A nanobody against a Dyadobacter PIN-domain protein

The site on this target, a predicted nucleic acid-binding protein with a PIN domain from Dyadobacter, poses a problem of mixed chemistry. Its largely helical surface sets aromatic and aliphatic side chains beside arginines, a histidine and a glutamate. A binder has to cover the nonpolar groups while leaving the charged ones either solvated or paired.

Target sequence: MRLFLDTNALLDHALERQTGQPLEIAYILFKARKDQIPVFISPGSLYTFVYIMSKNGIRGKALCARLEAYLSFLNISISDKSVFTKGMAAGFKDLEDAFQYATALGEHCDYLITSNVADFEPFAENIRILTPSQFVIKTLHKKPGIDF

Starting nanobody sequence: EVQLVESGGGLVQAGGSLRLFCAASGFEFVFYIMAWLRQAPGKRREWVAYISLWGTTDYADSVRDRFTISRDNAKNTVSLQMNSLKPEDTAIYFCAAEFFRGGLGGIDESRVDHWGQGTQVTVSS

Predicted structure:
Amino acid sequence: MRLFLDTNALLDHALERQTGQPLEIAYILFKARKDQIPVFISPGSLYTFVYIMSKNGIRGKALCARLEAYLSFLNISISDKSVFTKGMAAGFKDLEDAFQYATALGEHCDYLITSNVADFEPFAENIRILTPSQFVIKTLHKKPGIDF
Amino acid sequence: EVQLVESGGGLVQAGGSLRLFCAASGFEFVFYIMAWLRQAPGKRREWVAYISLWGTTDYADSVRDRFTISRDNAKNTVSLQMNSLKPEDTAIYFCAAEFFRGGLGGIDESRVDHWGQGTQVTVSS
């Protein structure tokens, strides 16, 4: 099993954004580490992470320390020109979402985890698009409530 | 079974030093923010110090420059070196663990996943 985490899900965790499901994402990272399930992000997610964390006052050594923590959990996917070309052809309204989707497919991920399934699901071929809560309940078989 | 077991408390003269230890078992220690909190008689529990997964530390103003928190991920221990102790440092000291959930920093007592039973520190005049 191979998981792909979209940029907003990463930020929801890092900033505890309640418009997302930060506790469910934390549980996914905990279980993935314990069960040796690889979790991937796109290289583009790191650039967005650096920008957004900086706007929230996390800079310099503090930002590097935060990145090191995430990179202890996460793998950075590889994207080449063909991945971006396929993403551009996929018909997404948002090219950043298209590039993440195409990257997840190129990395052979089984699941793409996002708080916004509607942005990805119309294009979901050979990958399942789930919210963090849906993945925890349906795939990890966790009863309601998170206890680590 | 998850356990946090504190040790090293006791009676000490003002100006003296103590080193507290907390031994952790039953969970993946390396993924937890570790902290010390304290509760003096008749007062609310207050945080004293925390140390993140990657070793970043912070301290309550009342103990800054006198106390040092450290962790040993190989031994699953966290310690608190307490120097220049004052009578107002008299309290029960608790080891606490919070799974890394992201966020901007600090420890939130309402989010602590595991608590120790506490160890008494008494500083006499």

Each chain is numbered sequentially, without an antibody numbering scheme. All structures here are predicted, and the verdicts on binding are computed from them rather than measured. Each candidate is a mutated form of the baseline, the best nanobody so far, and is ranked against it.

1. G102R puts a long, charged side chain into CDR3, where the glycine only grazes target H13, A14, E16 and Y70. The candidate is predicted to bind more weakly, and the starting design remains the baseline. No reliable pose is obtained, so the arginine's contacts are unknown. The loop may lie too close to the target to admit such bulk, or it may need a backbone conformation that glycine adopts most easily.

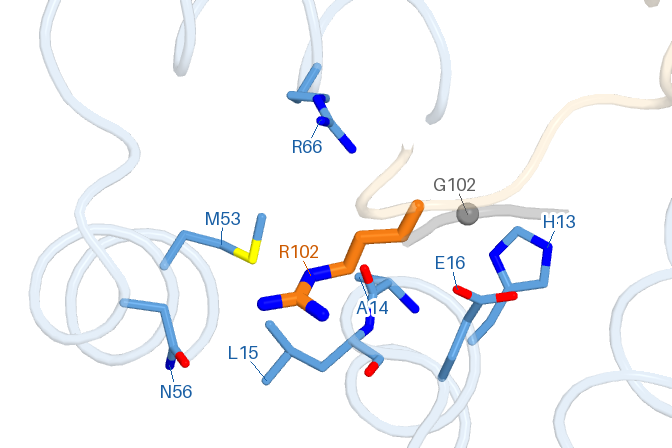
G102R is laid onto the baseline pose near target H13, A14, E16 and R66, with the old residue gray, the new one orange and the target's residues blue. The close-ups each come from a single predicted structure, whose polar contacts are dashed; only those that persist from model to model count as bonds in the text.

2. R101S shortens a CDR3 arginine that lies against target L23, A26 and F148 and hydrogen-bonds through its backbone to H13. The calculation disfavors the mutation, and it is dropped. The complex cannot be modelled with confidence. Those side-chain partners are all nonpolar, which suggests that arginine serves here partly as a long packing surface, one that serine is too short to supply.

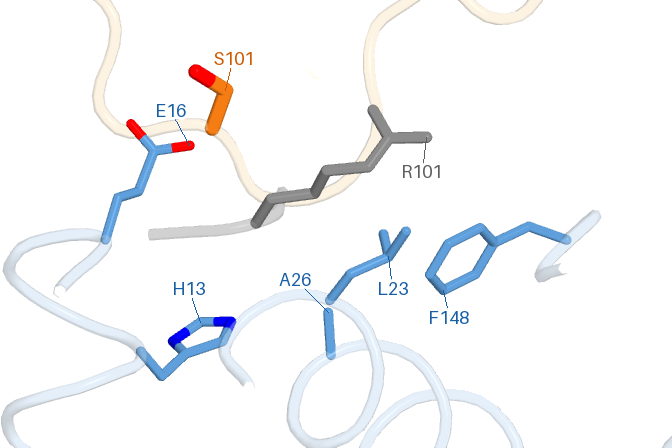
R101S is overlaid on the baseline pose beside target H13, L23, A26 and F148.

3. F100L exchanges a ring for a branched aliphatic group in CDR3, where the phenylalanine sits among target H13, A69, Y70 and F73. A weaker binder is expected, so F100 stays. The variant's placement is uncertain. Leucine is still hydrophobic, but it probably cannot match the broad, flat face that phenylalanine offers to the neighboring target rings.

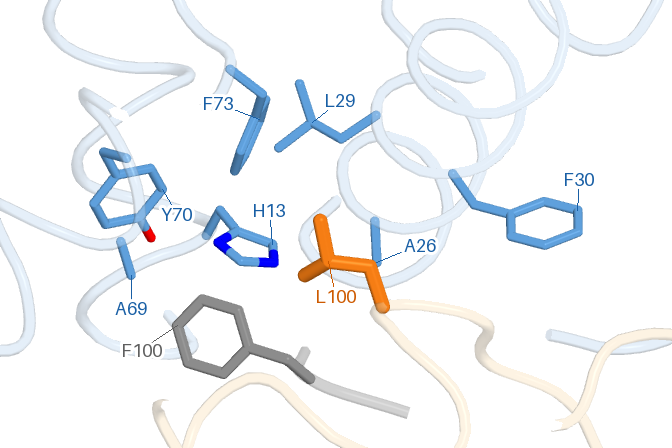
F100L is shown among target H13, A69, Y70 and F73.

4. R101Y offers an aromatic ring to target L23, A26 and F148, the packing partners of the arginine. This candidate is disfavored by the calculation and set aside. It yields no trustworthy pose. Since a large residue fails to replace arginine just as a small one does, bulk alone seems insufficient, and a rigid ring may be unable to follow the path of the flexible chain.

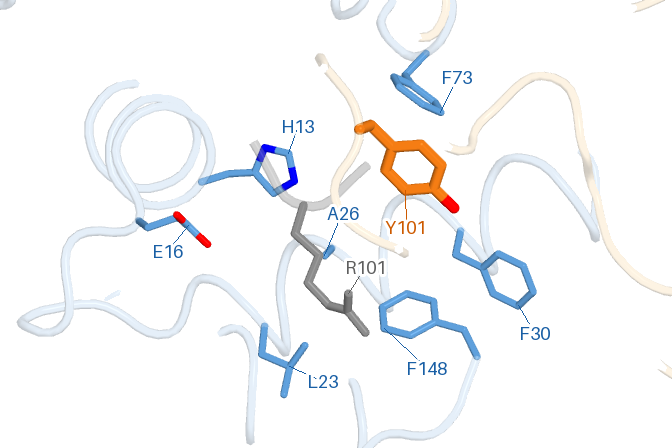
R101Y is superimposed on the baseline pose with target L23, A26, F30 and F148.

5. T56L replaces a small polar residue of CDR2, in marginal contact with target A65, with a larger hydrophobic one. Binding is predicted to be weaker, and the threonine is kept. There is no dependable model of the new complex, and so slight an original contact does not explain the result.

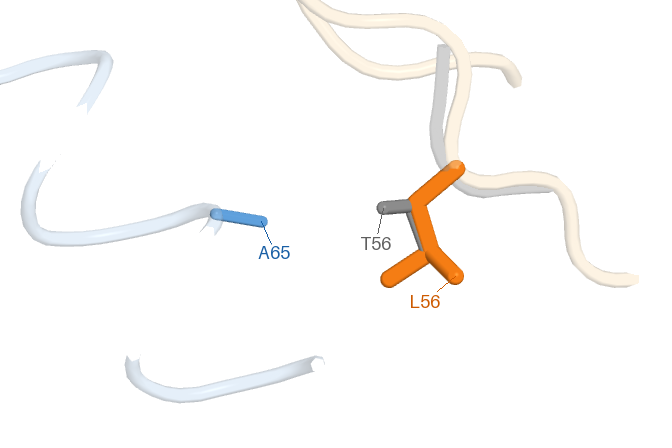
T56L is laid onto the baseline pose next to target A65.

6. W54V removes the CDR2 indole that covers target A65, R66 and A69. The candidate is predicted to bind about as well as the baseline, which is retained. Valine rests against target E68 and A69, and elsewhere binder E28 gains a salt bridge with target K34. The new ion pair may offset the smaller packing surface, so the even result need not mean that tryptophan contributes nothing.

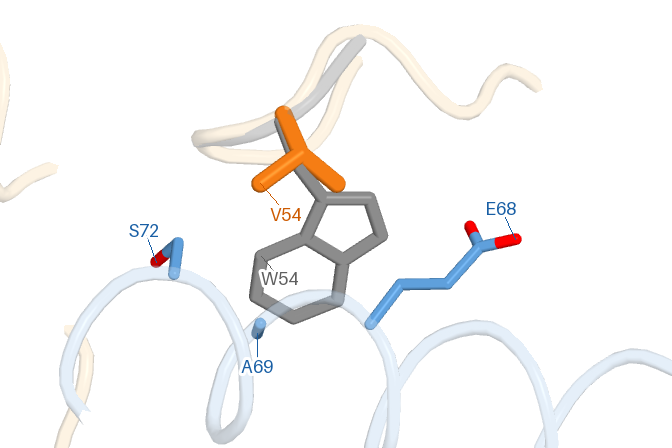
W54V is shown near target E68, A69 and S72, with the earlier binder laid onto the new pose.

7. F100Y adds a hydroxyl to the ring that contacts target H13, A69, Y70 and F73. The variant is expected to be a weaker binder and is not carried forward. Its binding geometry is unresolved. One plausible reading is that the tip of the ring has little spare room, or that a hydroxyl there gives up water without finding a good partner. Together with the leucine result, this points to a preference for an unsubstituted ring.

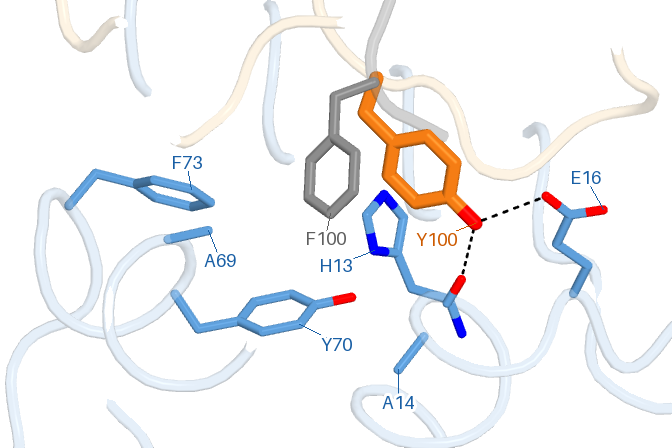
F100Y appears with target H13, A14, E16, Y70 and F73.

8. R101K keeps the positive charge of the residue that lies along target L23, A26 and F148. The calculation disfavors lysine, leaving the baseline unchanged, and gives no credible pose for it. Charge and flexibility together are apparently not enough. Arginine's extra reach and flat guanidinium group, which can lie against an aromatic ring, may account for the difference.

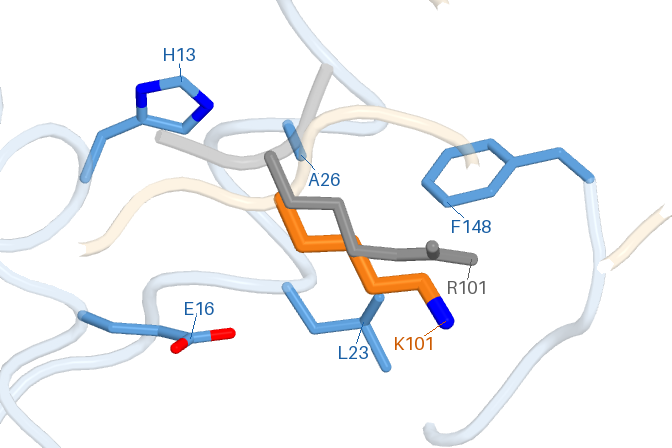
R101K is shown beside target H13, L23, A26 and F148.

9. R111Y substitutes a neutral aromatic residue for the CDR3 arginine that forms a salt bridge with target E16. The prediction is for weaker binding, and R111 remains. Although the variant cannot be placed reliably, the likely cost is the ion pair. Tyrosine can donate a hydrogen bond to a carboxylate but cannot balance its charge.

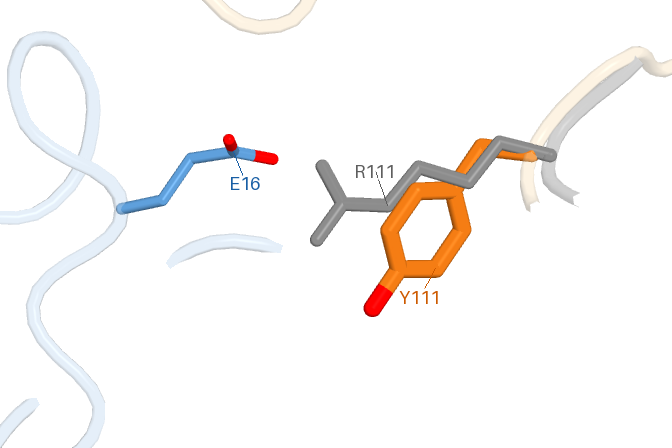
R111Y is overlaid on the baseline pose opposite target E16.

10. F31M puts a flexible thioether in place of the CDR1 ring that leans on target R33 and F73. This candidate is predicted to bind far more tightly and becomes the baseline. Methionine touches the same target residues, and the gains appear elsewhere: binder E28 now lies against target R33, binder Y32 hydrogen-bonds to the backbone of target F148, and binder D113 also contacts F148. The slimmer, more adaptable side chain probably preserves the local packing while letting the surrounding loops settle closer to the target.

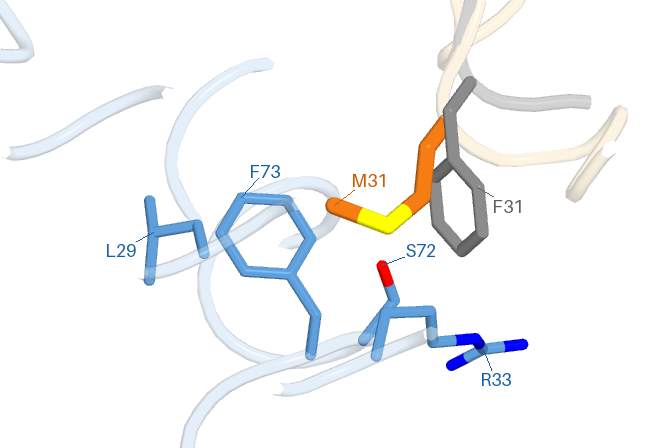
F31M is shown with target L29, R33, S72 and F73.

11. F100L is now made in the M31 baseline, where the phenylalanine contacts target H13, Y70 and F73. The candidate is expected to be a much weaker binder and is discarded. Leucine touches target H13, L29 and F73, without Y70, and the nanobody adopts a different pose. The ring may therefore help to fix the orientation of the whole binder, a role that hydrophobicity alone does not seem to fill in either background.

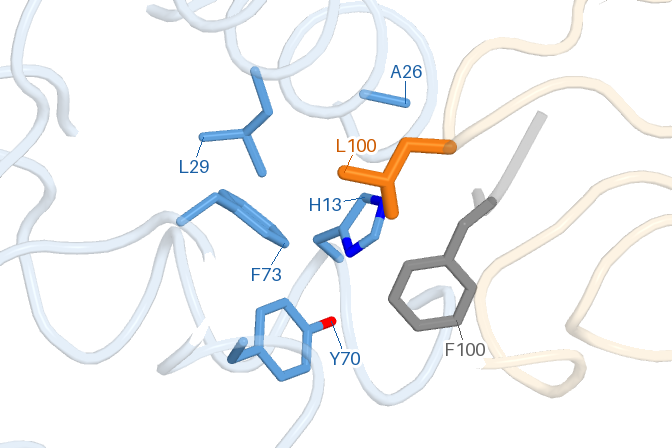
F100L is drawn among target H13, L29, Y70 and F73.

12. G103A adds a methyl group to a CDR3 glycine whose backbone hydrogen-bonds to the backbone of target A14 and also to target R66. The calculation strongly disfavors it, so the glycine stays. No convincing pose emerges. Main-chain hydrogen bonds demand close approach and precise geometry, and even a methyl could disturb them by crowding the target or changing the turn of the loop.

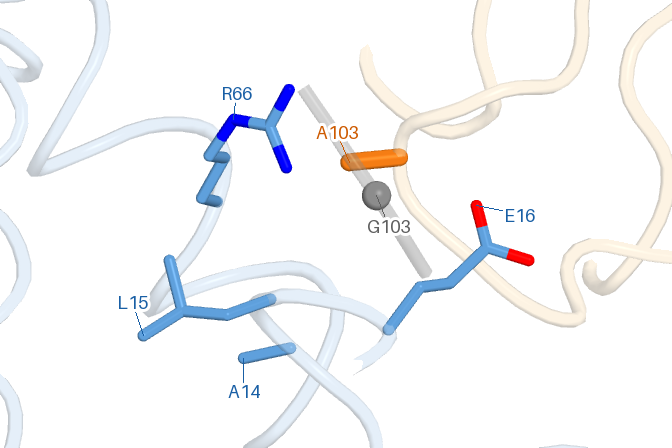
G103A is laid onto the baseline pose beside target A14, L15, E16 and R66.

13. W54I places a beta-branched aliphatic residue where tryptophan spans target A65, R66 and A69. Much weaker binding is predicted, and W54 is retained. Isoleucine touches target E68 instead. Binder F100 gains contact with target A69, while binder E28 loses a salt bridge with target R33. The similar valine is tolerated in the earlier baseline, where E28 gains a salt bridge, so the cost of removing the indole may depend on how the rest of the interface adjusts. Because both background and side chain differ, the cause is not isolated.

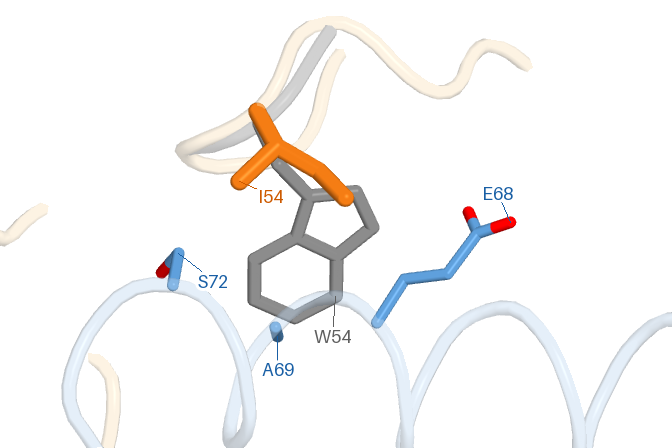
W54I is shown near target E68, A69 and S72, with the earlier binder superimposed on the new pose.

14. R101G removes the side chain that, in the present baseline, rests on target A26 and F148. The candidate is predicted to bind far more weakly and is not kept. Its position on the target is undetermined. Glycine presumably forfeits the packing and loosens the loop as well. With serine, tyrosine and lysine also disfavored, the position appears to need the particular length and shape of arginine.

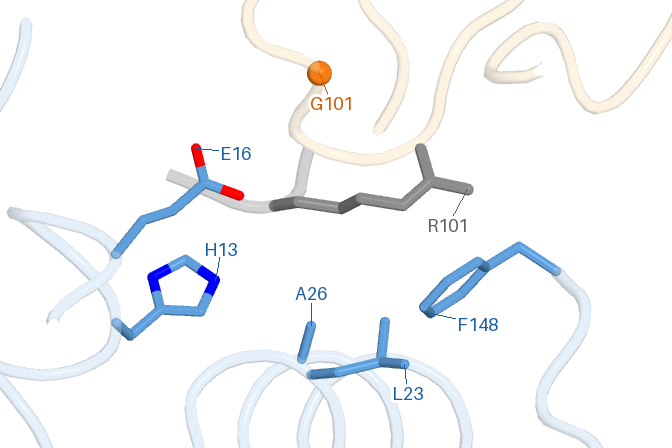
R101G is overlaid on the baseline pose with target H13, L23, A26 and F148.

15. E28D takes a methylene from the CDR1 glutamate that both lies against target R33 and forms a salt bridge with it. The mutation is favored by the calculation and joins M31 in the new baseline. Aspartate keeps the salt bridge but gives up the packing, so the contacts alone do not explain the gain. A shorter side chain may lose less conformational freedom when it is held in the ion pair.

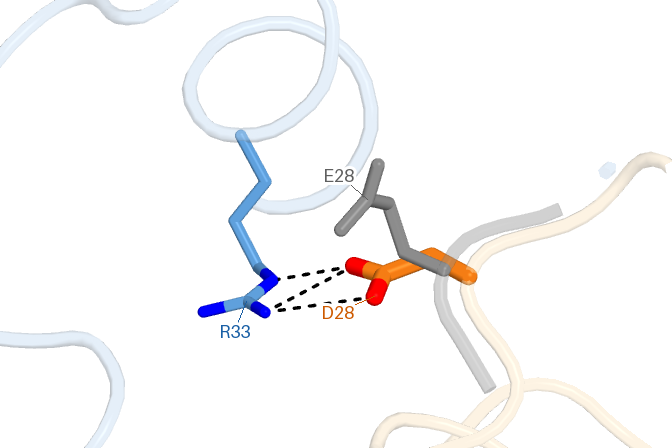
E28D is shown facing target R33.

16. M31F restores phenylalanine in the D28 baseline, where methionine contacts target R33 and F73. The reversion is expected to give a weaker binder, and methionine stays. The ring touches target R33, S72 and F73, while binder F99 gains contact with target F73 and loses it with A26. The bulkier residue seems to shift the packing of nearby CDR3, which fits the preference for methionine with either acid at position 28.

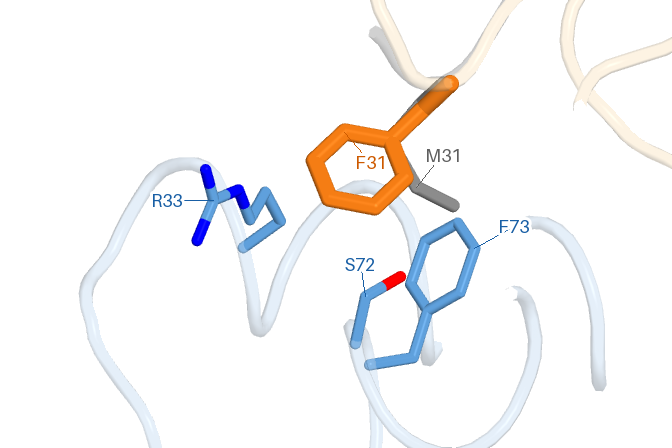
M31F is shown against target R33, S72 and F73.

The highest-ranked design of the series is E28D+F31M. It is predicted to bind far more tightly than the starting nanobody, and its interface is modelled with confidence.

Final sequence: EVQLVESGGGLVQAGGSLRLFCAASGFDFVMYIMAWLRQAPGKRREWVAYISLWGTTDYADSVRDRFTISRDNAKNTVSLQMNSLKPEDTAIYFCAAEFFRGGLGGIDESRVDHWGQGTQVTVSS

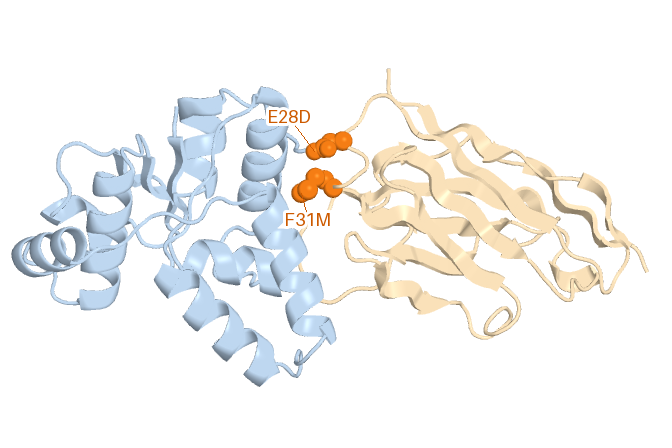
The final complex has the target in pale blue and the binder in pale orange, with the side chains of E28D+F31M as orange spheres.

The predictions favor a binder whose CDR3 matches the nonpolar part of this site in shape as well as in hydrophobicity. Position 100 calls for phenylalanine against target H13, Y70 and F73, and position 101 for arginine along target A26 and F148. Binder F99 covers target A26, F30 and F148, and binder L104 meets target I58, though neither is varied here. Glycine is preferred at 102 and at 103, where the main chain hydrogen-bonds to target H13, A14 and R66.

Around this center, the calculation favors paired charges, with binder R111 opposite target E16 and a short acid at binder position 28 opposite target R33. Flexible methionine at 31 suits target R33 and F73, and is accompanied in the final model by contacts from binder Y32, D113 and H114 to target F148. Tryptophan is the safer choice at 54, over target A65, R66 and A69. The changes to avoid, on these predictions, are added bulk at the CDR3 glycines, even conservative replacements of F100 or R101, loss of the charge at 111, leucine at 56 and phenylalanine at 31.